Changes to a minibinder against a bacterial oxidoreductase

Target, a bacterial oxidoreductase (possibly a single domain of it): MATAQMVRDIMTTDPVCMPDSATITEAAEQMSRRNIGDVLVTDRQGNLEGVLTDRDIVVRALAEHKQPDSTLLRDVVSEPAVTIRPDEPVSRAVQLMREHALRRLPVTENGHAVGIVSIGDLATERDPDSALADISQSPPNR

Starting binder: SKRSEIREELKELAEYFDGEDMRKLAKIFVSMMANAKDEESKDKAIEIFIEILKKRLEKKKKKSKN

Modelled complex:
Amino acid sequence: MATAQMVRDIMTTDPVCMPDSATITEAAEQMSRRNIGDVLVTDRQGNLEGVLTDRDIVVRALAEHKQPDSTLLRDVVSEPAVTIRPDEPVSRAVQLMREHALRRLPVTENGHAVGIVSIGDLATERDPDSALADISQSPPNR
Amino acid sequence: SKRSEIREELKELAEYFDGEDMRKLAKIFVSMMANAKDEESKDKAIEIFIEILKKRLEKKKKKSKN
Repeated sequence: MATAQMVRDIMTTDPVCMPDSATITEAAEQMSRRNIGDVLVTDRQGNLEGVLTDRDIVVRALAEHKQPDSTLLRDVVSEPAVTIRPDEPVSRAVQLMREHALRRLPVTENGHAVGIVSIGDLATERDPDSALADISQSPPNR
Repeated sequence: SKRSEIREELKELAEYFDGEDMRKLAKIFVSMMANAKDEESKDKAIEIFIEILKKRLEKKKKKSKN
């Protein structure tokens, strides 16, 4: 009936997390095997260090001649600018993604990675309620 | 620098492909770079990948024209 109200309702639960000691090749294999475009990179305690996307592999790693079989994820990921908690409203996720021009928004709880939200997740949840009309129109106040 | 220019070109081209296409192309690129063992081979692999992206984009444009 209603659209999802909290981030946990639309996030990818059990996100694919990879240790920061994994290689770029291993990340690409996971993305292909799981049919996902990103992985969360964590330290040994499960704390989020960053998000790595298929685009990051191409743009940030391979274009700089990094060898994918021997380059570790810790060497190519950067701290995310923002994260969100799973009990926050979906509208907050939309606001943060717009404000920071993000395609991916990691979801954390006490520093631990618990999910990820993508623009696709938000579009799917909003289409039944005319989300496309909202996206295609300029905000009245802007 | 030349690598900085190549990085920007890849970034621009990547924006034209959706996530499913990007995943497949990235896997191909990972394989190409894994087989490129010296700097010259890596340069060639990157140039080939850029040409692959450009060709796929050109096909999209021609298809929409006809």

All structures and binding effects here are model predictions, and experiments might show otherwise.

Step 1. R23Q changes an arginine in binder helix 2 that lies against target N35, I36, G37 and D54, hydrogen-bonding to N35 and making a backbone hydrogen bond with D54. Against the parent, here the starting binder, the predicted advantage goes to the parent. Q23 holds only a hydrogen bond to the backbone of target I36. The shorter, neutral side chain probably covers too little of this loop to replace arginine unaided. R23 stays.

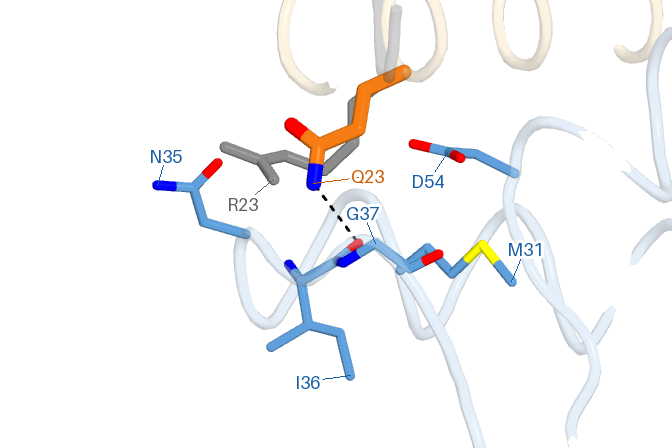
R23Q near target M31, N35, I36, G37 and D54, with the old side chain gray, the new one orange and target residues blue. The close-ups each come from a single predicted structure, whose polar contacts are dashed; a bond that most other predictions lack is treated as absent in the text.

Step 2. A36V enlarges a binder loop residue that only grazes target Q67. The bottom line is poorer predicted binding, so A36 stays. Valine gets no more from Q67, while binder F29 loses target V58 and binder M33 loses target L62 and H65, though other contacts form. A β-branched residue may sit awkwardly in this loop and disturb the neighboring helix.

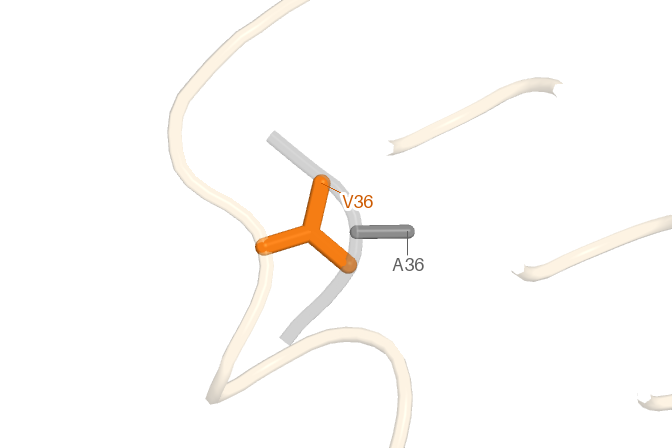
A36V, with no target residue close enough to be drawn.

Step 3. A14L replaces an alanine in binder helix 1 that has only marginal contact with target R55. The modelled effect is strongly favorable for binding, and the variant becomes the parent. L14 reaches target V58, on the helix running through R55, V59 and L62. Leucine likely fills space that alanine leaves open and buries hydrophobic surface. The gain comes even though binder L10 leaves target A63 and binder R23 loses its backbone hydrogen bond with target D54.

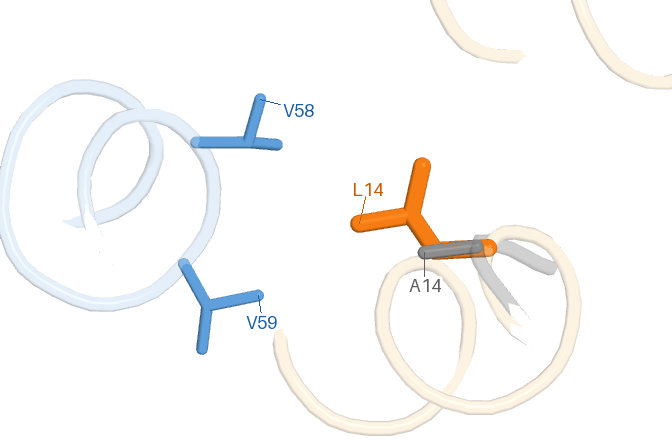
A14L beside target V58 and V59.

Step 4. D18E lengthens an acidic residue in the loop after binder helix 1, where aspartate just brushes target R55. As far as predicted binding goes, the change is neutral, and it is not kept. E18 has no persistent contact with the target. Extra reach toward a nearby positive charge apparently brings nothing when no salt bridge forms.

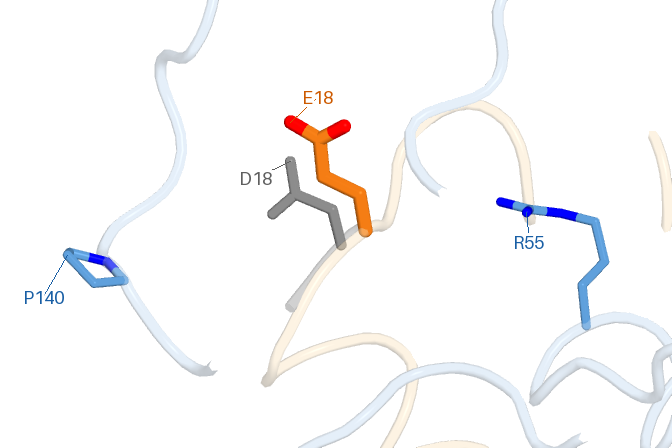
D18E with target R55 and P140.

Step 5. F49L shrinks a residue in binder helix 3 that sits at the edge of contact with target V58. Modelled binding deteriorates, and F49 stays. Leucine is just as peripheral to V58, and binder R23 loses a contact with target M31. The local contacts do not explain the result; the ring may support the binder's own core.

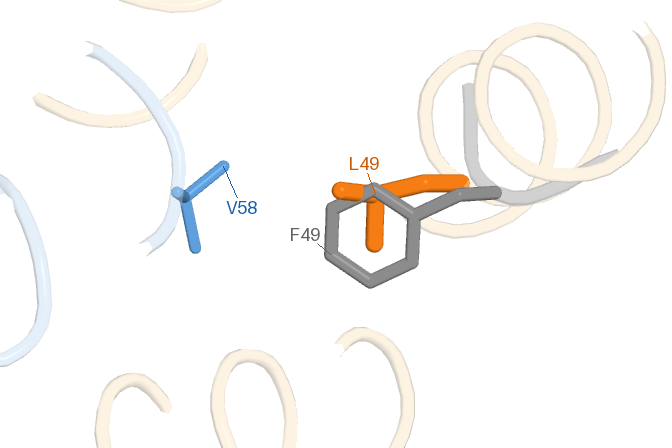
F49L near target V58.

Step 6. L14V/R23Q/K27L/A34S changes binder helices 1 and 2. L14 rests on target V58, R23 spans target M31 and N35 through G37, K27 touches target S32, and A34 skims target Q67, P68 and D69. Computationally, the variant binds comparably to the parent, and none of it is kept. V14 retains V58 and also engages R55, Q23 hydrogen-bonds to the I36 backbone, L27 moves onto A28 and E29, and S34 hydrogen-bonds to D69. Since R23Q alone was unfavorable in step 1, the new contacts may be offsetting its cost, although the parent also differs now.

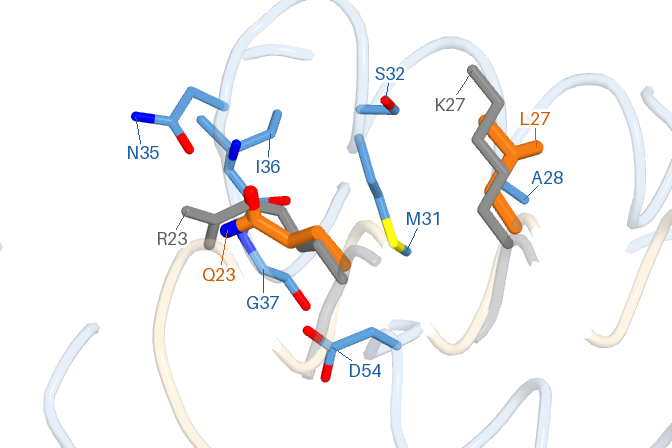
R23Q and K27L with target A28, M31, S32, N35, I36, G37 and D54.

Step 7. R23E reverses the charge of the binder arginine that covers target M31, N35, I36 and G37 and hydrogen-bonds to N35. In the predicted comparison, the parent has the advantage and is retained. E23 hydrogen-bonds to the backbone of I36 and G37, but it gives up M31 and brings a negative charge close to target D54. Repulsion probably adds to the loss of coverage, though it cannot be the whole story at this position, since neutral glutamine also fell short on its own.

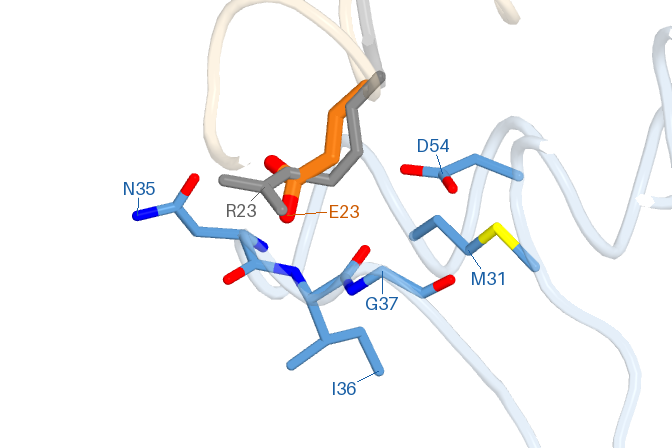
R23E with target M31, N35, I36, G37 and D54.

Step 8. D18H/R23T/V30T/K42Q spans the binder's first loop and helices 2 and 3. D18 brushes target R55, R23 covers target M31 and the N35 loop, V30 sits on target T25 and P68, and K42 lies along target H65 and hydrogen-bonds to its backbone. The bottom line is improved predicted binding, and all four changes enter the parent. T23 leaves the loop, keeps M31 and hydrogen-bonds to D54 through both side chain and backbone. T30 adds A28 to valine's contacts, Q42 preserves the hold on H65, and H18 remains marginal. Elsewhere, binder M22 reaches target V58. A short hydroxyl side chain plausibly suits the D54 carboxylate, but no single change can be credited.

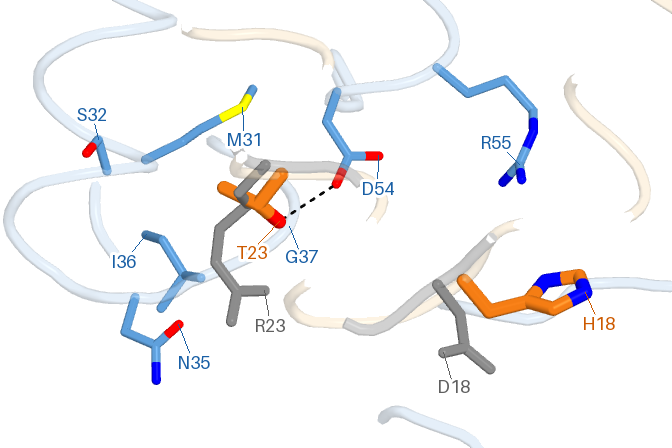
R23T and D18H with target M31, S32, N35, I36, G37, D54 and R55.

Step 9. R3K/L10A/G19E/K27R changes binder R3, which touches target H65; L10, which rests on target V58; G19, on the fringe of target D54; and K27, which contacts target S32 and forms a salt bridge with target E29. The computed effect is strongly unfavorable for binding, and the parent stands. The binder shifts on the target. K3 nearly loses H65, A10 meets L62 instead of V58, and R27 touches E29 without a salt bridge. E19 gains a salt bridge with target R104, but the one between binder R7 and target E64 breaks. Removing hydrophobic bulk at position 10 is one possible cause among the four.

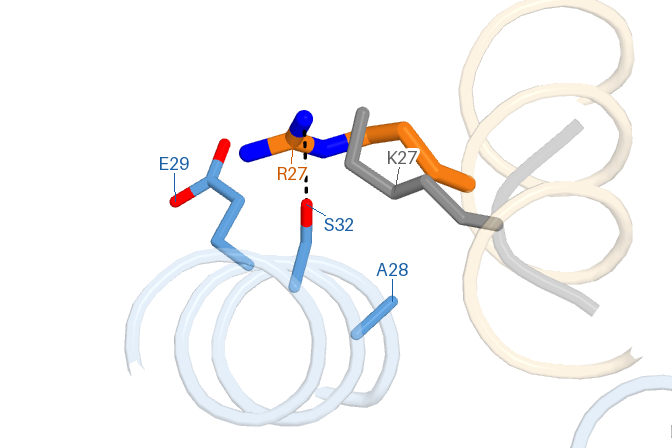
K27R with target A28, E29 and S32.

Step 10. M22L/A26V/M33L/F49L exchanges nonpolar residues in binder helices 2 and 3. M22 contacts target D54, R55 and V58, and A26 contacts D54. M33 lies on target L62 and P68 with a backbone hydrogen bond to Q67, while F49 is marginal to V58. For predicted binding, the set is highly detrimental, and it is dropped. L22 loses V58 and L33 loses the Q67 bond. V26 gains I57 and V58, yet binder F29 comes away from V58 and L62. Branched side chains may fit this surface less well than flexible methionine and small alanine, and F49L was already costly alone.

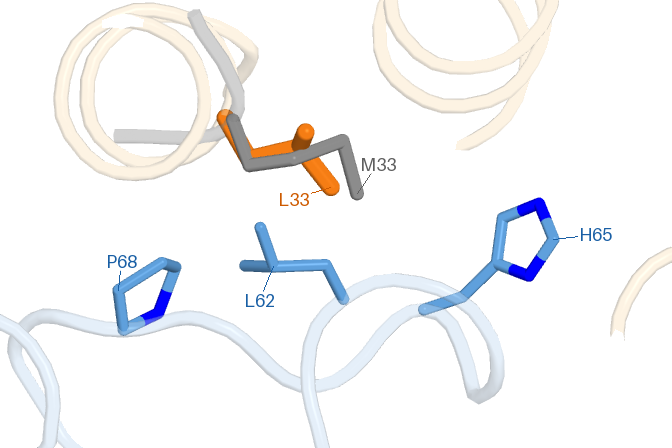
M33L with target L62, H65 and P68.

Step 11. R7F/K11E/K27H/A36K alters the charge at each of its binder positions. R7 touches target A63 and forms a salt bridge with target E64, K11 lies on target V59, K27 pairs with target E29, and A36 makes a backbone hydrogen bond with target Q67. Modelled binding deteriorates sharply, so the parent is unchanged. F7 keeps only A63, E11 almost leaves V59, and H27 touches E29 and S32 without the ionic pairing. K36 keeps its backbone bond, but binder Q42 and I46 both lose interactions with target H65. The missing salt bridges to the target's glutamates are a likely part of the cost.

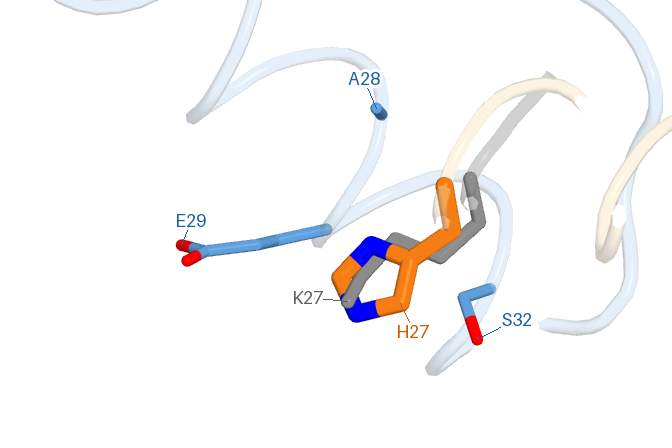
K27H with target A28, E29 and S32.

Step 12. K11M/F29Y/A34K/I52V reaches all three binder helices. K11 lies on target V59, F29 rests on target V58 and L62, A34 skims target Q67 through D69, and I52 has no lasting target contact. Computationally, the variant binds far less favorably than the parent and is discarded. M11 keeps V59, K34 stays peripheral, and V52 stays off the target. Y29 trades V58 for I57, A61 and P68 and hydrogen-bonds to the backbone of A61 and K66, while binder Q42 loses its bond to the target H65 backbone. The new contacts do not explain the drop. Burying the hydroxyl, or trimming the binder's interior at position 52, could contribute.

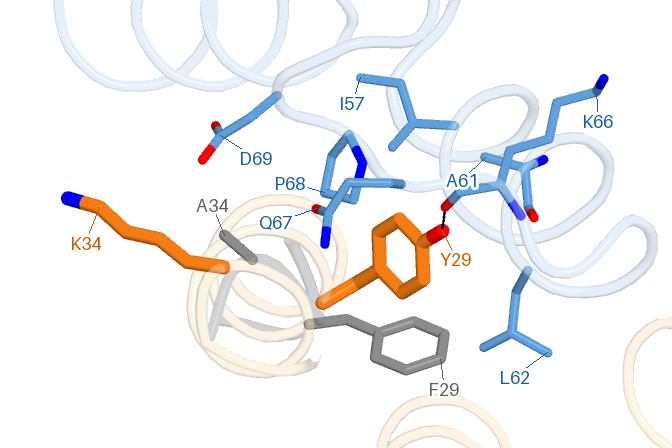
F29Y and A34K with target I57, A61, L62, K66, Q67, P68 and D69.

Step 13. R7Q/K11H/L14A/F17L changes binder helix 1 and the loop after it. R7 pairs with target E64, K11 and L14 rest on target V59 and V58, and both L14 and F17 make backbone hydrogen bonds with target R55. The predicted advantage lies heavily with the parent, which is retained. The variant cannot be placed reliably on the target, so its contacts are unknown. Undoing A14L and removing the charge at position 7 plausibly weaken this helix's hold, though the effects are not separable.

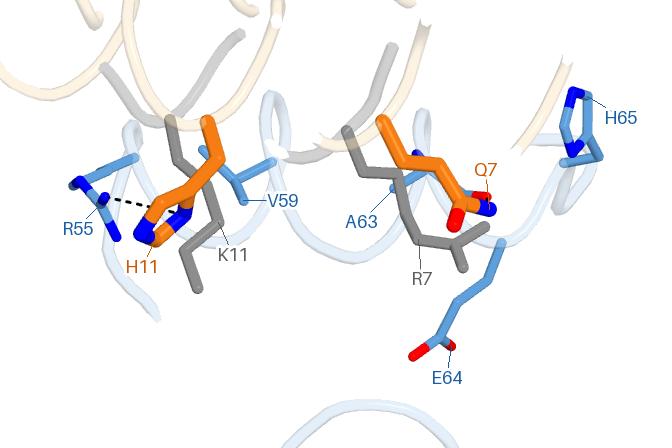
R7Q and K11H with target R55, V59, A63, E64 and H65.

Step 14. R3A/L10I/M22L/A26W replaces binder residues that touch target H65 (R3), V58 (L10), D54, R55 and V58 (M22), and D54 (A26). The bottom line is much poorer predicted binding, and nothing carries forward. No trustworthy binding arrangement emerges. Tryptophan may be too large for the space alanine occupies against D54, but the other changes could also be responsible.

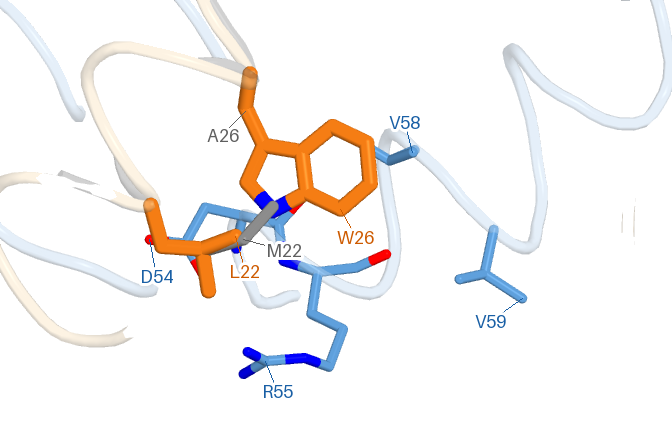
A26W and M22L with target D54, R55, V58 and V59, the variant laid onto the parent's pose.

Step 15. M22Y puts an aromatic ring in place of the binder helix 2 methionine that contacts target D54, R55 and V58. The modelled effect is strongly unfavorable for binding, and M22 stays. Y22 keeps D54 and R55 but misses V58, as leucine did in step 10. Binder helix 1 also loosens: R7 loses its salt bridge with target E64, K11 leaves target V59, and L14 loses its backbone bond with target R55. Methionine's slender, flexible chain probably reaches V58 in a way that rings and branched chains cannot.

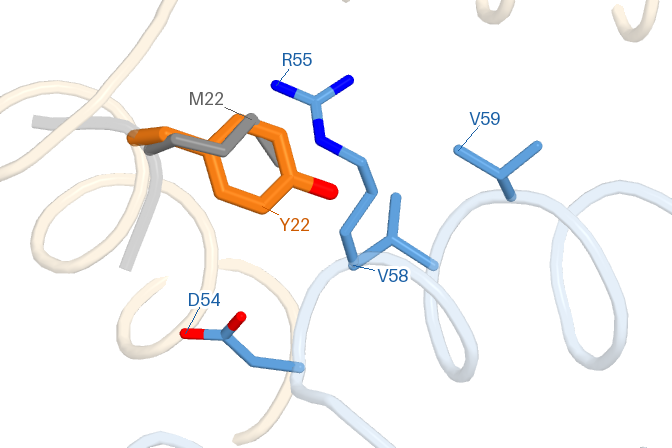
M22Y with target D54, R55, V58 and V59, the parent binder laid onto the new pose.

Step 16. E20A/M22F/F29Y/T30I falls entirely in binder helix 2. E20 touches target N35, M22 covers target D54, R55 and V58, F29 rests on target V58 and L62, and T30 sits on target T25, A28 and P68. As far as predicted binding goes, the set is very detrimental, and it is not kept. A20 leaves the target, F22 retains only R55, and Y29 keeps phenylalanine's partners. I30 exchanges T25 and P68 for D54 and I57. Binder T23 loses target M31, and binder K27 loses its salt bridge with target E29. Added bulk may unseat the helix, consistent with the ring at position 22 in step 15.

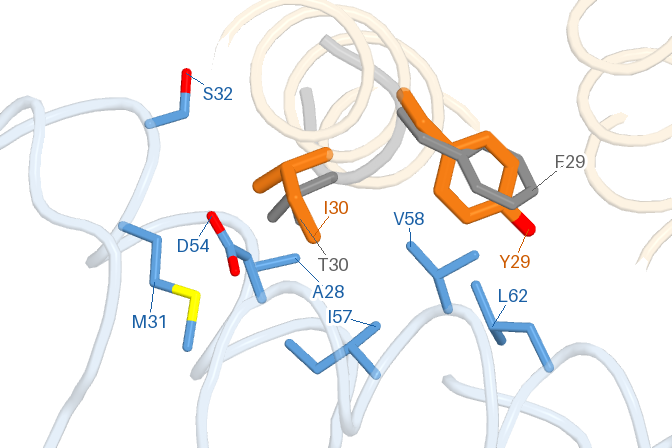
T30I and F29Y with target A28, M31, S32, D54, I57, V58 and L62, the parent binder laid onto the new pose.

Step 17. K11M removes the charge from the binder helix 1 residue lying on target V59. Modelled binding remains comparable, and the parent keeps K11. Methionine makes the same contact, suggesting that V59 uses lysine's aliphatic chain and has little need for its charge. The drop in step 12 therefore probably comes from the other changes made there.

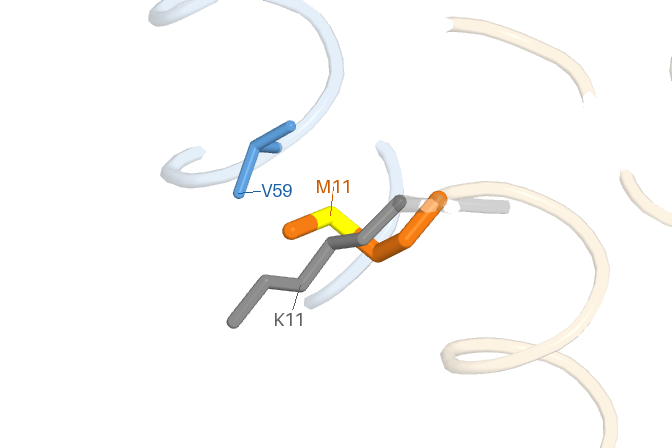
K11M beside target V59.

The best design carries A14L from step 3 and D18H/R23T/V30T/K42Q from step 8. It is predicted to bind far better than the starting binder, and its modelled interface is a confident one.

Final binder: SKRSEIREELKELLEYFHGEDMTKLAKIFTSMMANAKDEESQDKAIEIFIEILKKRLEKKKKKSKN

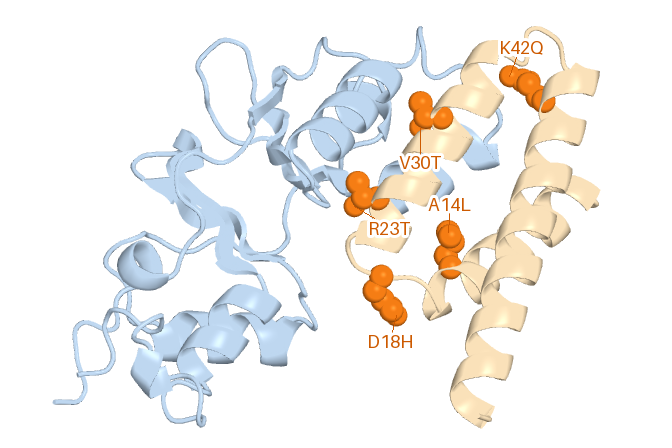
The whole final complex, with the target pale blue, the binder pale orange and the side chains that differ from the start as orange spheres.

Against this target, the predictions favor close hydrophobic coverage of V58, V59 and L62, supplied by binder L10, L14, M22, F29, M33 and the aliphatic part of K11. The clearest single-change evidence supports leucine over alanine at position 14 and methionine over tyrosine at position 22. Position 11 accepts lysine or methionine, and F49 is worth keeping despite its slight contact with the target.

Around that patch, the favored design has binder R7 and K27 opposite target E64 and E29, small T23 and A26 at target D54, and T30 against target T25, A28 and P68. Polar binder Q42 and D43 hydrogen-bond to target H65, while backbone hydrogen bonds engage target R55 and Q67. Support for these choices comes from combined changes or modelled contacts alone, so it is less certain.

The predictions argue against a ring at binder position 22, glutamate or an unaccompanied glutamine at 23, valine at 36 and leucine at 49. More tentatively, they disfavor added bulk at 26 and 30, tyrosine at 29, and loss of the salt bridges to the target's glutamates.